Antibody Fv variants against an AbrB/MazE/SpoVT family protein

The target was an AbrB/MazE/SpoVT family DNA-binding domain-containing protein from Hyphomicrobiales.

Target sequence: MMRIRSARPVLQAPSPRGFRTRAKFNIQVTDDLMICDCTLVEAPDGRVILYGPGREGNSLSVSPETRREIVEMALAAVEMKHAAAAI

Starting Fv, with its heavy chain (HC) and light chain (LC) each numbered sequentially: VH: EVQLVQSGAEVKKPGESLKISCKGSGYSITNLWIGWVRQMPGKGLEWMGDIDLDNSKTTYSEKFKVQVTISADKSISTAYLQWSSLKASDTAMYYCARTFYTELTKTRIFQFYWGQGTLVTVSS VL: DIVMTQTPLSLSVTPGQPASISCRSSQSLVDSYGKSYLHWYLQKPGQSPQLLIYKNSNQAYGVPDRFSGSGSGTDFTLKISRVEAEDVGVYYCSQSLNDRLTFGQGTKVEIK

A model of the two together, with the target as the first chain:
């Protein structure tokens, strides 16, 4: 039911505090509802953080289990797209 | 473009040793896990084991645990599959594959990208 | 080891018609969060395997929407809503619930 759309890697240097944006994507929650402009950010300790749309990064609240699922699906989508983006 | 490049086909005799390679290129957001899969002529796929290239943590199929050694060289993003003494029954196609691993659940899940295969022929 | 059993082992399909492949596991593939660790691969003639569906129902990148996975527990199904000529090959299910991955024996799909 829930799907990741338009996942793409982000090639940016880490911020001064060591946070690095790693991916951008949309979440198709249902056929009729999509949350656009979500972001995965890697913290300096290696944790992967899910942000919803907007500059402040707190526009999305999900249960811990749903957050895990979204992060896993987004990473899988980005890894697969990166692998397919050869010449 | 292929993210995994395997070493070329091998023709060997029983009793000889062999080490084949699988070199990754590009970057990964997560740890790089490489799995090895055997396909005997006309047969299905058999998972042999996998390795985390970052720390060389390995997991083997029980069937292959004592038959092969899986190793890695992190500095060149390369995984290896090796035999100390080949048998004719080792004749097969050998694939390496990137296995998706998630730190969130610390599990290896699926093979999302496969190398081109290395054909190994063992005959007298 | 978890045994994966596919049926049928061979399938001949008229172009444009649906196809369905069953995969049965010797034990439940559902984790404590209710997620199924069942995956589908296609090996086209002369090619390496490619991922189609992961964790039961998620399409891999670039996989057409006509491919869908469903099921739960020990019974899983891959459906192709309208078979095309490019869909020929051998389909494998695979599990990753434990640290020892296993494949089904394969289902050969061809066009009649």
């Amino acid at each position: 039911m829930m799907r990741i759309r338009s996942a793409r890697p982000v090639l940016q240097a880490p911020s001064p505090r060591g946070f690095r944006t790693r991916a951008k994507f949309n979440i198709q929650v249902t056929d009729d509802l999509m949350i656009c402009d979500c972001t995965l950010v890697e913290a300096p300790d290696g944790r992967v953080i899910l942000y919803g749309p907007g500059r402040e990064g707190n526009s999305l609240s999900v249960s811990p289990e749903t957050r895990r699922e979204i992060v896993e699906m987004a990473l899988a989508a980005v890894e697969m797209k990166h692998a397919a983006a050869a010449i | 473009e292929v993210q995994l490049v395997q070493s070329g086909a091998e023709v060997k005799k029983p009793g000889e040793s062999l080490k084949i390679s699988c070199k990754g290129s590009g970057y990964s957001i997560t740890n790089l896990w490489i799995g090895w899969v055997r396909q005997m002529p006309g047969k299905g796929l058999e998972w042999m084991g996998d390795i985390d290239l970052d720390n060389s943590k390995t997991t083997y199929s029980e069937k292959f645990k004592v038959q092969v050694t899986i190793s890695a060289d992190k500095s060149i993003s390369t995984a290896y599959l090796q035999w100390s003494s080949l048998k004719a029954s080792d004749t097969a196609m050998y694939y390496c594959a990137r296995t998706f691993y998630t730190e969130l659940t610390k599990t290896r899940i699926f093979q999302f990208y496969w190398g081109q295969g290395t054909l190994v022929t063992v005959s007298s | 080891d978890i045994v994966m059993t596919q049926t049928p082992l061979s399938l001949s399909v008229t172009p444009g018609q649906p196809a369905s492949i069953s995969c049965r596991s010797s034990q439940s593939l559902v984790d404590s969060y209710g997620k199924s660790y069942l995956h589908w691969y296609l090996q086209k003639p002369g090619q390496s395997p490619q991922l189609l569906i992961y964790k039961n129902s998620n399409q891999a990148y670039g996989v057409p929407d006509r491919f869908s996975g469903s099921g739960s527990g020990t019974d899983f199904t891959l459906k192709i809503s309208r078979v095309e000529a490019e869909d020929v090959g051998v389909y494998y299910c695979s599990q990753s619930l434990n640290d020892r991955l296993t494949f089904g024996q394969g289902t050969k799909v061809e066009i009649k």

All structures and binding outcomes here were computed by a model, and none was measured.

The first variant, HC Y27L + LC Y54K, seemed to hurt predicted binding badly. HC Y27 in CDR-H1 had rested against target L11 and H82, with a backbone hydrogen bond to H82, while the framework residue LC Y54 had covered target A76 and M80. The variant could not be placed reliably on the target. Losing aromatic surface and putting a charge beside methionine were both plausible causes, but could not be separated.

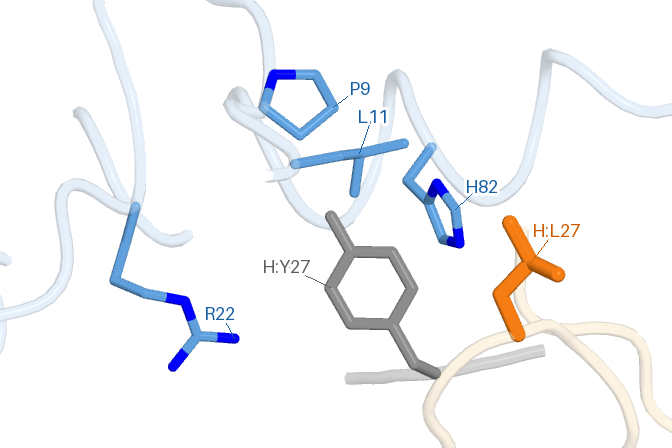
HC Y27L overlaid on the earlier pose, with the old side chain gray, the new one orange, and target P9, L11, R22 and H82 blue. Dashes in these pictures mark polar contacts in a single prediction; the discussion ignores those that don't recur across predictions.

According to the prediction, HC F112I + LC K35N made the starting design worse at holding the target. HC F112 in CDR-H3 had leaned on target E79 and M80, and LC K35 in CDR-L1 had formed a salt bridge with target E69. A ring and a positive charge went together, and the modelled complex was too uncertain to show what the replacements did.

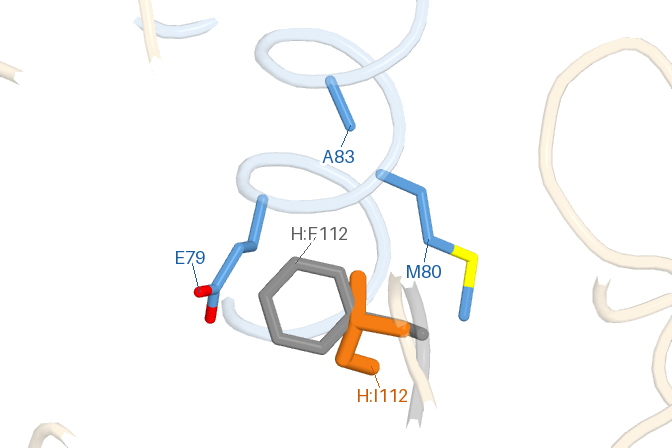
HC F112I beside target E79, M80 and A83.

My reading of the model was that HC E103P strengthened binding greatly. The CDR-H3 glutamate had made no consistent contact, whereas proline sat against target L75. HC F100 also gained contact with target E72, HC T102 a hydrogen bond to it, and HC I29 a backbone hydrogen bond to target R22. Proline may have stiffened the loop while removing a negative charge near an acidic helix face. This variant became the running best.

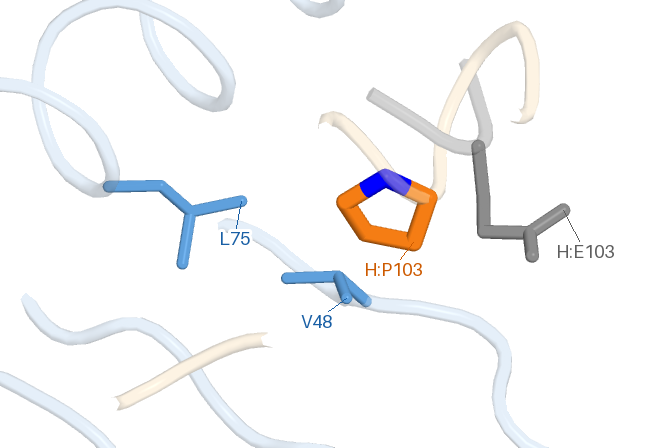
HC E103P with target V48 and L75.

The predicted effect of LC K35L + LC Y61R was much weaker binding. Leucine could not keep the salt bridge from LC K35 to target E69. In CDR-L2, LC Y61 had lain across target M80, K81 and A84, so arginine may have brought like charges together at target K81. No dependable binding geometry emerged to test either explanation.

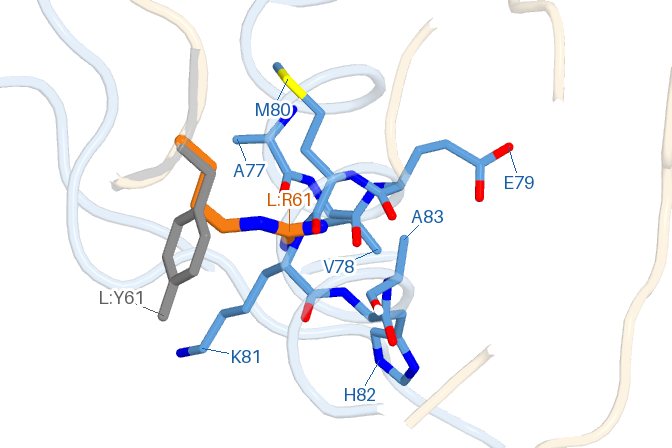
LC Y61R overlaid on the earlier pose, along target residues A77 through A83.

HC L104E + HC F110L, both in CDR-H3, sharply weakened computed binding. HC L104 had touched target R68, V71 and E72, and HC F110 had touched target M80. The model could not settle on a placement for this variant. I suspect the glutamate was poorly tolerated near target E72, although losing the ring beside target M80 could also have mattered.

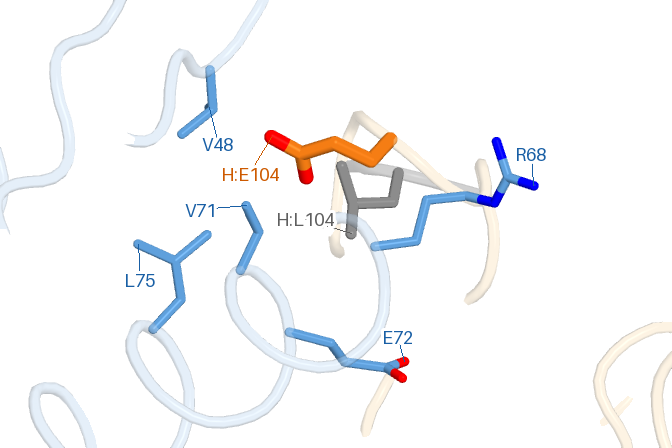
HC L104E among target V48, R68, V71, E72 and L75.

Relative to the running best, HC S28G was predicted to bind worse. The CDR-H1 serine had hydrogen-bonded to target E79, which glycine only grazed. Its neighbours suffered too: HC T30 lost a hydrogen bond to target E79, and HC Y27 lost its contact with target P9 and its hydrogen bond to target R22. Removing the hydroxyl and freeing the backbone probably loosened this part of the loop.

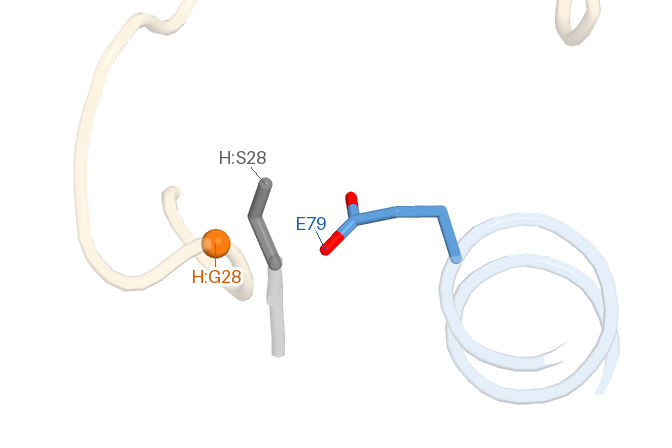
HC S28G next to target E79.

The HC I29L mutation seemed to hurt modelled binding. In CDR-H1, leucine kept the isoleucine's backbone hydrogen bonds to target R22 and E79 and its packing against target R22, L75, V78 and E79. Elsewhere, HC T30 lost a hydrogen bond to target E79, while LC D31 gained a salt bridge to target R68. That trade did not clearly explain the decline.

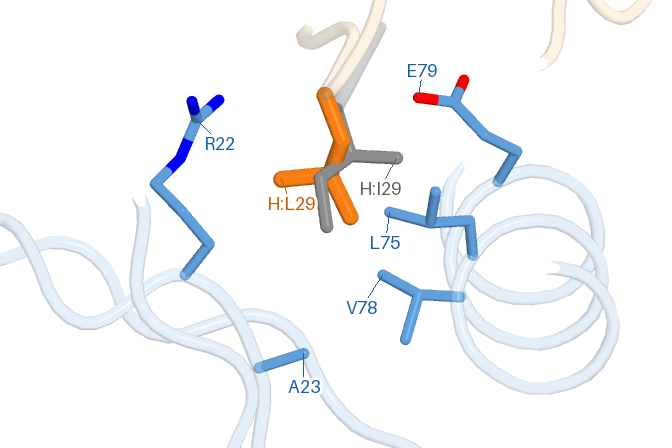
HC I29L with target R22, A23, L75, V78 and E79.

By the prediction, HC F112L + LC Y33H left the Fv with a poorer hold on the target. HC L112 still touched target E79 and M80 but exchanged target A83 for A76, and LC H33 in CDR-L1 met target E65 instead of R68. Other contacts shifted both ways, with the backbone hydrogen bond from HC I29 to target R22 among the losses. Either smaller side chain might have fitted the helix less closely.

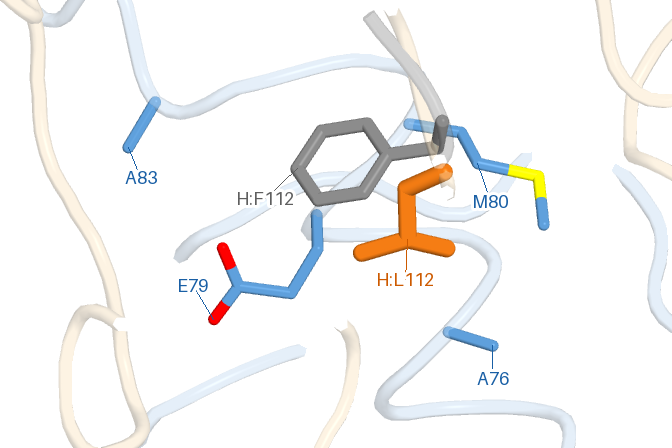
HC F112L beside target A76, E79, M80 and A83.

Going by the model, my guess was that HC F100N + HC F112N weakened binding severely. These CDR-H3 rings had covered a long stretch of helix, HC F100 over target E72, L75, A76 and E79, and HC F112 over target E79, M80 and A83. No trustworthy complex was predicted. Small polar amides presumably could not replace that much nonpolar surface.

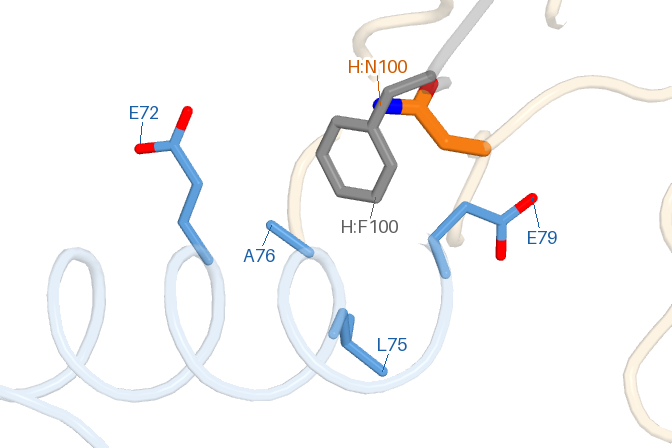
HC F100N with target E72, L75, A76 and E79.

The expected effect of HC T102N + LC L101G was stronger binding. In CDR-H3, asparagine kept the threonine's hydrogen bond and packing with target E72, while LC position 101 in CDR-L3 had no lasting target contact before or after. HC L104 traded target E72 for V48, and HC F110 lost target M80. The contacts did not reveal why the pair helped or which mutation was responsible. Both were carried into the running best.

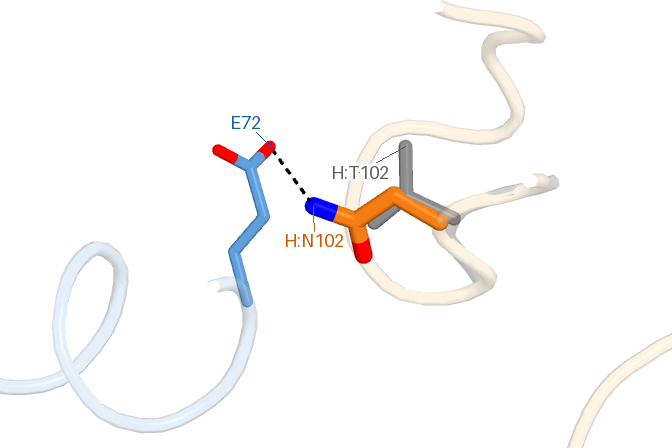
HC T102N next to target E72.

HC I29M, back in CDR-H1, weakened predicted binding. Methionine kept no stable contact, giving up the backbone hydrogen bonds and the seat among target R22, L75, V78 and E79. HC Y27 also came away from target P9 and lost its hydrogen bond to target R22, and HC T30 left target L75. The longer, more flexible chain apparently anchored the loop less well than β-branched isoleucine.

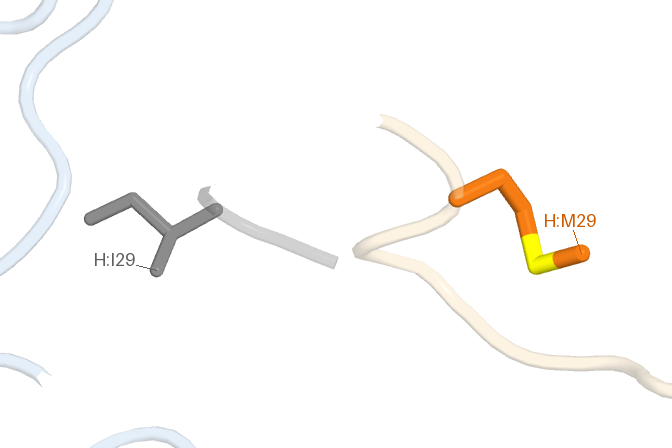
HC I29M with the old binder overlaid on the new pose and no target residue near enough to draw.

Against the running best, which now included HC N102 and LC G101, a repeat of HC I29L was predicted to bind worse. This time leucine merely brushed target E79, and HC Y27 and HC T30 lost the same contacts as with methionine. Leucine had now fallen short in two backgrounds, suggesting that side-chain shape mattered here beyond size and hydrophobicity.

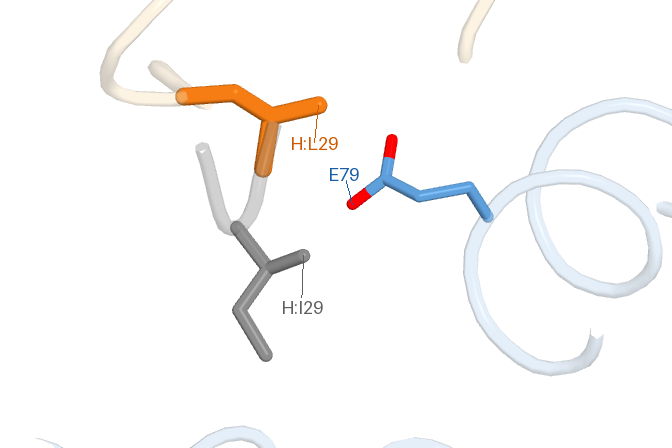
HC I29L near target E79, with the old binder overlaid on the new pose.

According to the prediction, HC N31R + HC L104Y improved the binder's hold on the target. In CDR-H1, HC N31 had made no regular contact, and arginine only just reached target E79. HC Y104 kept target V48 and V71 and swapped target R68 for L75. HC I109 gained target E72 and HC Y113 gained target I87, though losses included the contact of HC P103 with target L75. Positive charge near the acidic helix or the ring's broader surface might have helped. Both mutations joined the running best.

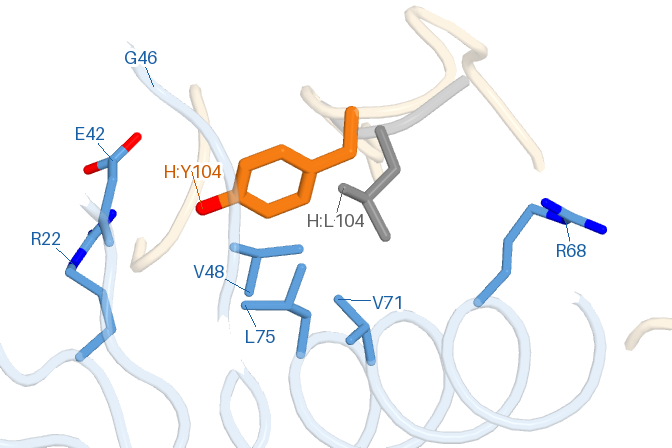
HC L104Y with nearby target residues including V48, R68, V71 and L75.

The computed effect of HC I29W + LC K55Y was far weaker binding. Tryptophan reached target P9, L11 and H82 and kept target R22 and V78, but let go of target L75 and E79. In CDR-L2, the salt bridge from LC K55 to target E72 dwindled to a glancing tyrosine contact. The bulky indole may have displaced CDR-H1, and the lost charge pair was an equally plausible cost.

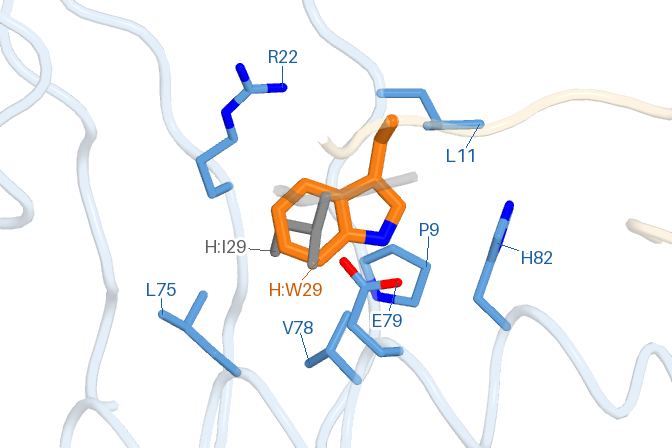
HC I29W among target P9, L11, R22, L75, V78, E79 and H82, with the old binder overlaid on the new pose.

LC Y54S, a framework mutation, weakened modelled binding. Tyrosine had rested on target M80, whereas serine made no persistent contact, and renewed packing of HC N102 against target E72 did not make up for it. As a lone mutation, this supported a role for the ring itself, in keeping with the favorable way aromatics pack against methionine.

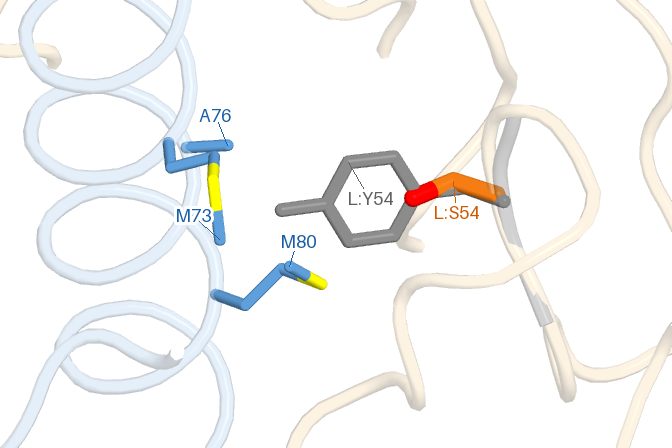
LC Y54S with target M73, A76 and M80.

Compared with the running best, HC T30N + LC K55H was expected to bind far worse. HC T30 in CDR-H1 had touched target L75 and hydrogen-bonded to target E79, but asparagine offered only a backbone hydrogen bond to E79. LC H55 made a hydrogen bond to target E72 in place of the salt bridge. Both variants that removed this lysine had fared very poorly, which hinted that its charge mattered, although each also altered CDR-H1.

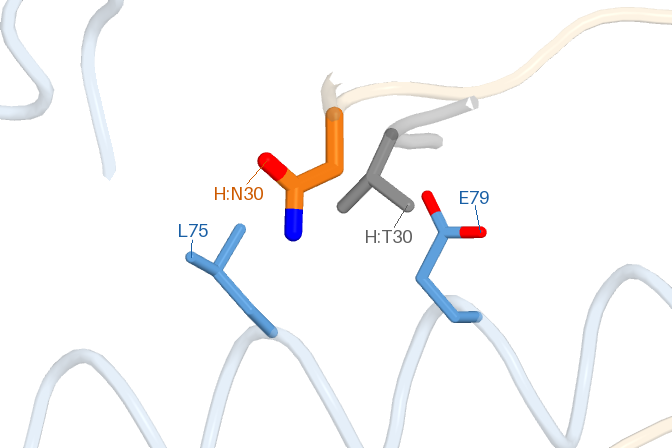
HC T30N beside target L75 and E79.

The HC Y104N mutation seemed to help predicted binding. Asparagine gave up the tyrosine's contacts with target V71 and L75, but stayed against target V48 and hydrogen-bonded to its backbone. HC P103 regained target L75, while HC Y27 lost target L11 and HC I109 lost target E72. A compact, neutral amide probably suited the backbone of this target strand and left room for the proline. It was kept in the running best.

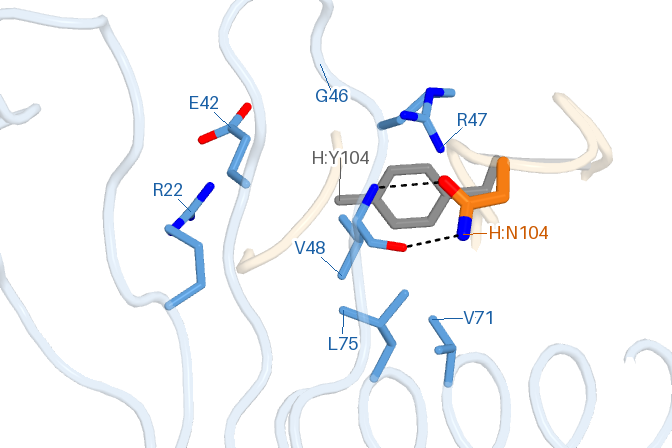
HC Y104N with nearby target residues including G46, R47, V48, V71 and L75.

In the prediction, LC Y33P made the binder about as good at holding the target as before. Tyrosine had leaned on target R68, and proline only skimmed target E65. That contact at the end of the interface apparently contributed little in this background, and the mutation was not carried forward.

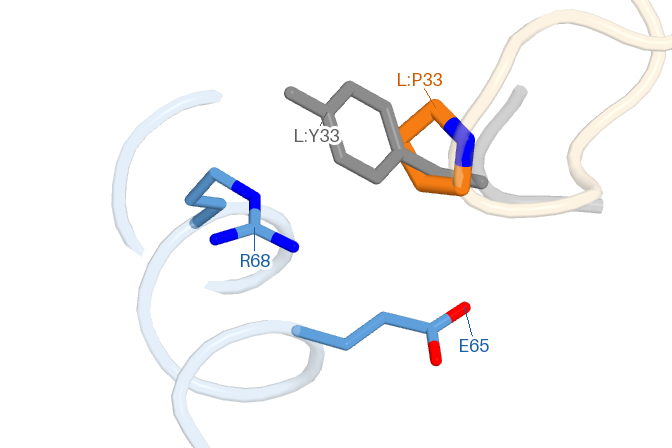
LC Y33P near target E65 and R68.

The best design overall was therefore the one produced by HC Y104N. Relative to the start it carried HC N31R + HC T102N + HC E103P + HC L104N + LC L101G, and it was predicted to bind far better, with a confidently modelled interface.

Final sequence: VH: EVQLVQSGAEVKKPGESLKISCKGSGYSITRLWIGWVRQMPGKGLEWMGDIDLDNSKTTYSEKFKVQVTISADKSISTAYLQWSSLKASDTAMYYCARTFYNPNTKTRIFQFYWGQGTLVTVSS VL: DIVMTQTPLSLSVTPGQPASISCRSSQSLVDSYGKSYLHWYLQKPGQSPQLLIYKNSNQAYGVPDRFSGSGSGTDFTLKISRVEAEDVGVYYCSQSLNDRGTFGQGTKVEIK

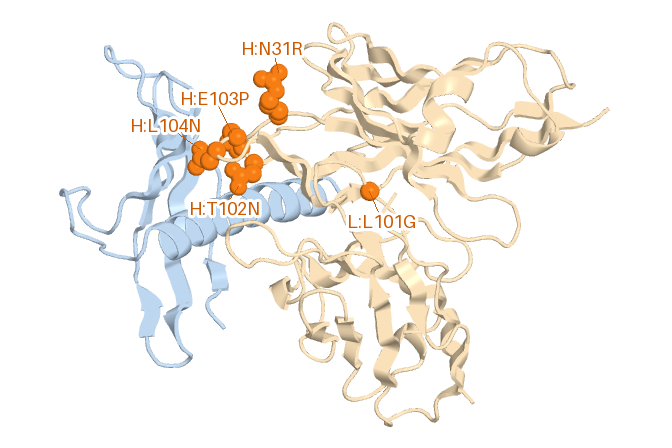
The whole final complex, with the target pale blue, the binder pale orange and the side chains that differ from the start as orange spheres.

The predictions favored a binder that covered the nonpolar face of the target helix around L75, A76 and M80 while pairing with its glutamates. Aromatics provided much of the cover: HC F100 and HC F112 lay along the helix, and HC F110, LC Y54 and LC Y61 gathered around target M80. Positive side chains supplied the salt bridges, HC R98 to target E79, LC K35 to target E69 and LC K55 to target E72. Of these positions only LC Y54 was mutated alone, so the case for the others rested on contacts or paired mutations.

In CDR-H1, the model preferred a hydrogen-bonding serine at HC 28 for target E79 and isoleucine at HC 29, flanked by HC Y27 and HC T30. In CDR-H3, it preferred proline at HC 103 against target L75 and a small neutral amide at HC 104 for the backbone of target V48, with HC N102 hydrogen-bonding to target E72. HC N102, HC R31 and LC G101 each arrived alongside another mutation, so their individual value remained open.

The predictions argued against glycine at HC 28, leucine or methionine at HC 29, and glutamate at HC 103. With less certainty, they also disfavored tryptophan at HC 29, glutamate at HC 104, shrinking the central aromatics and removing the LC lysines that faced the target's glutamates.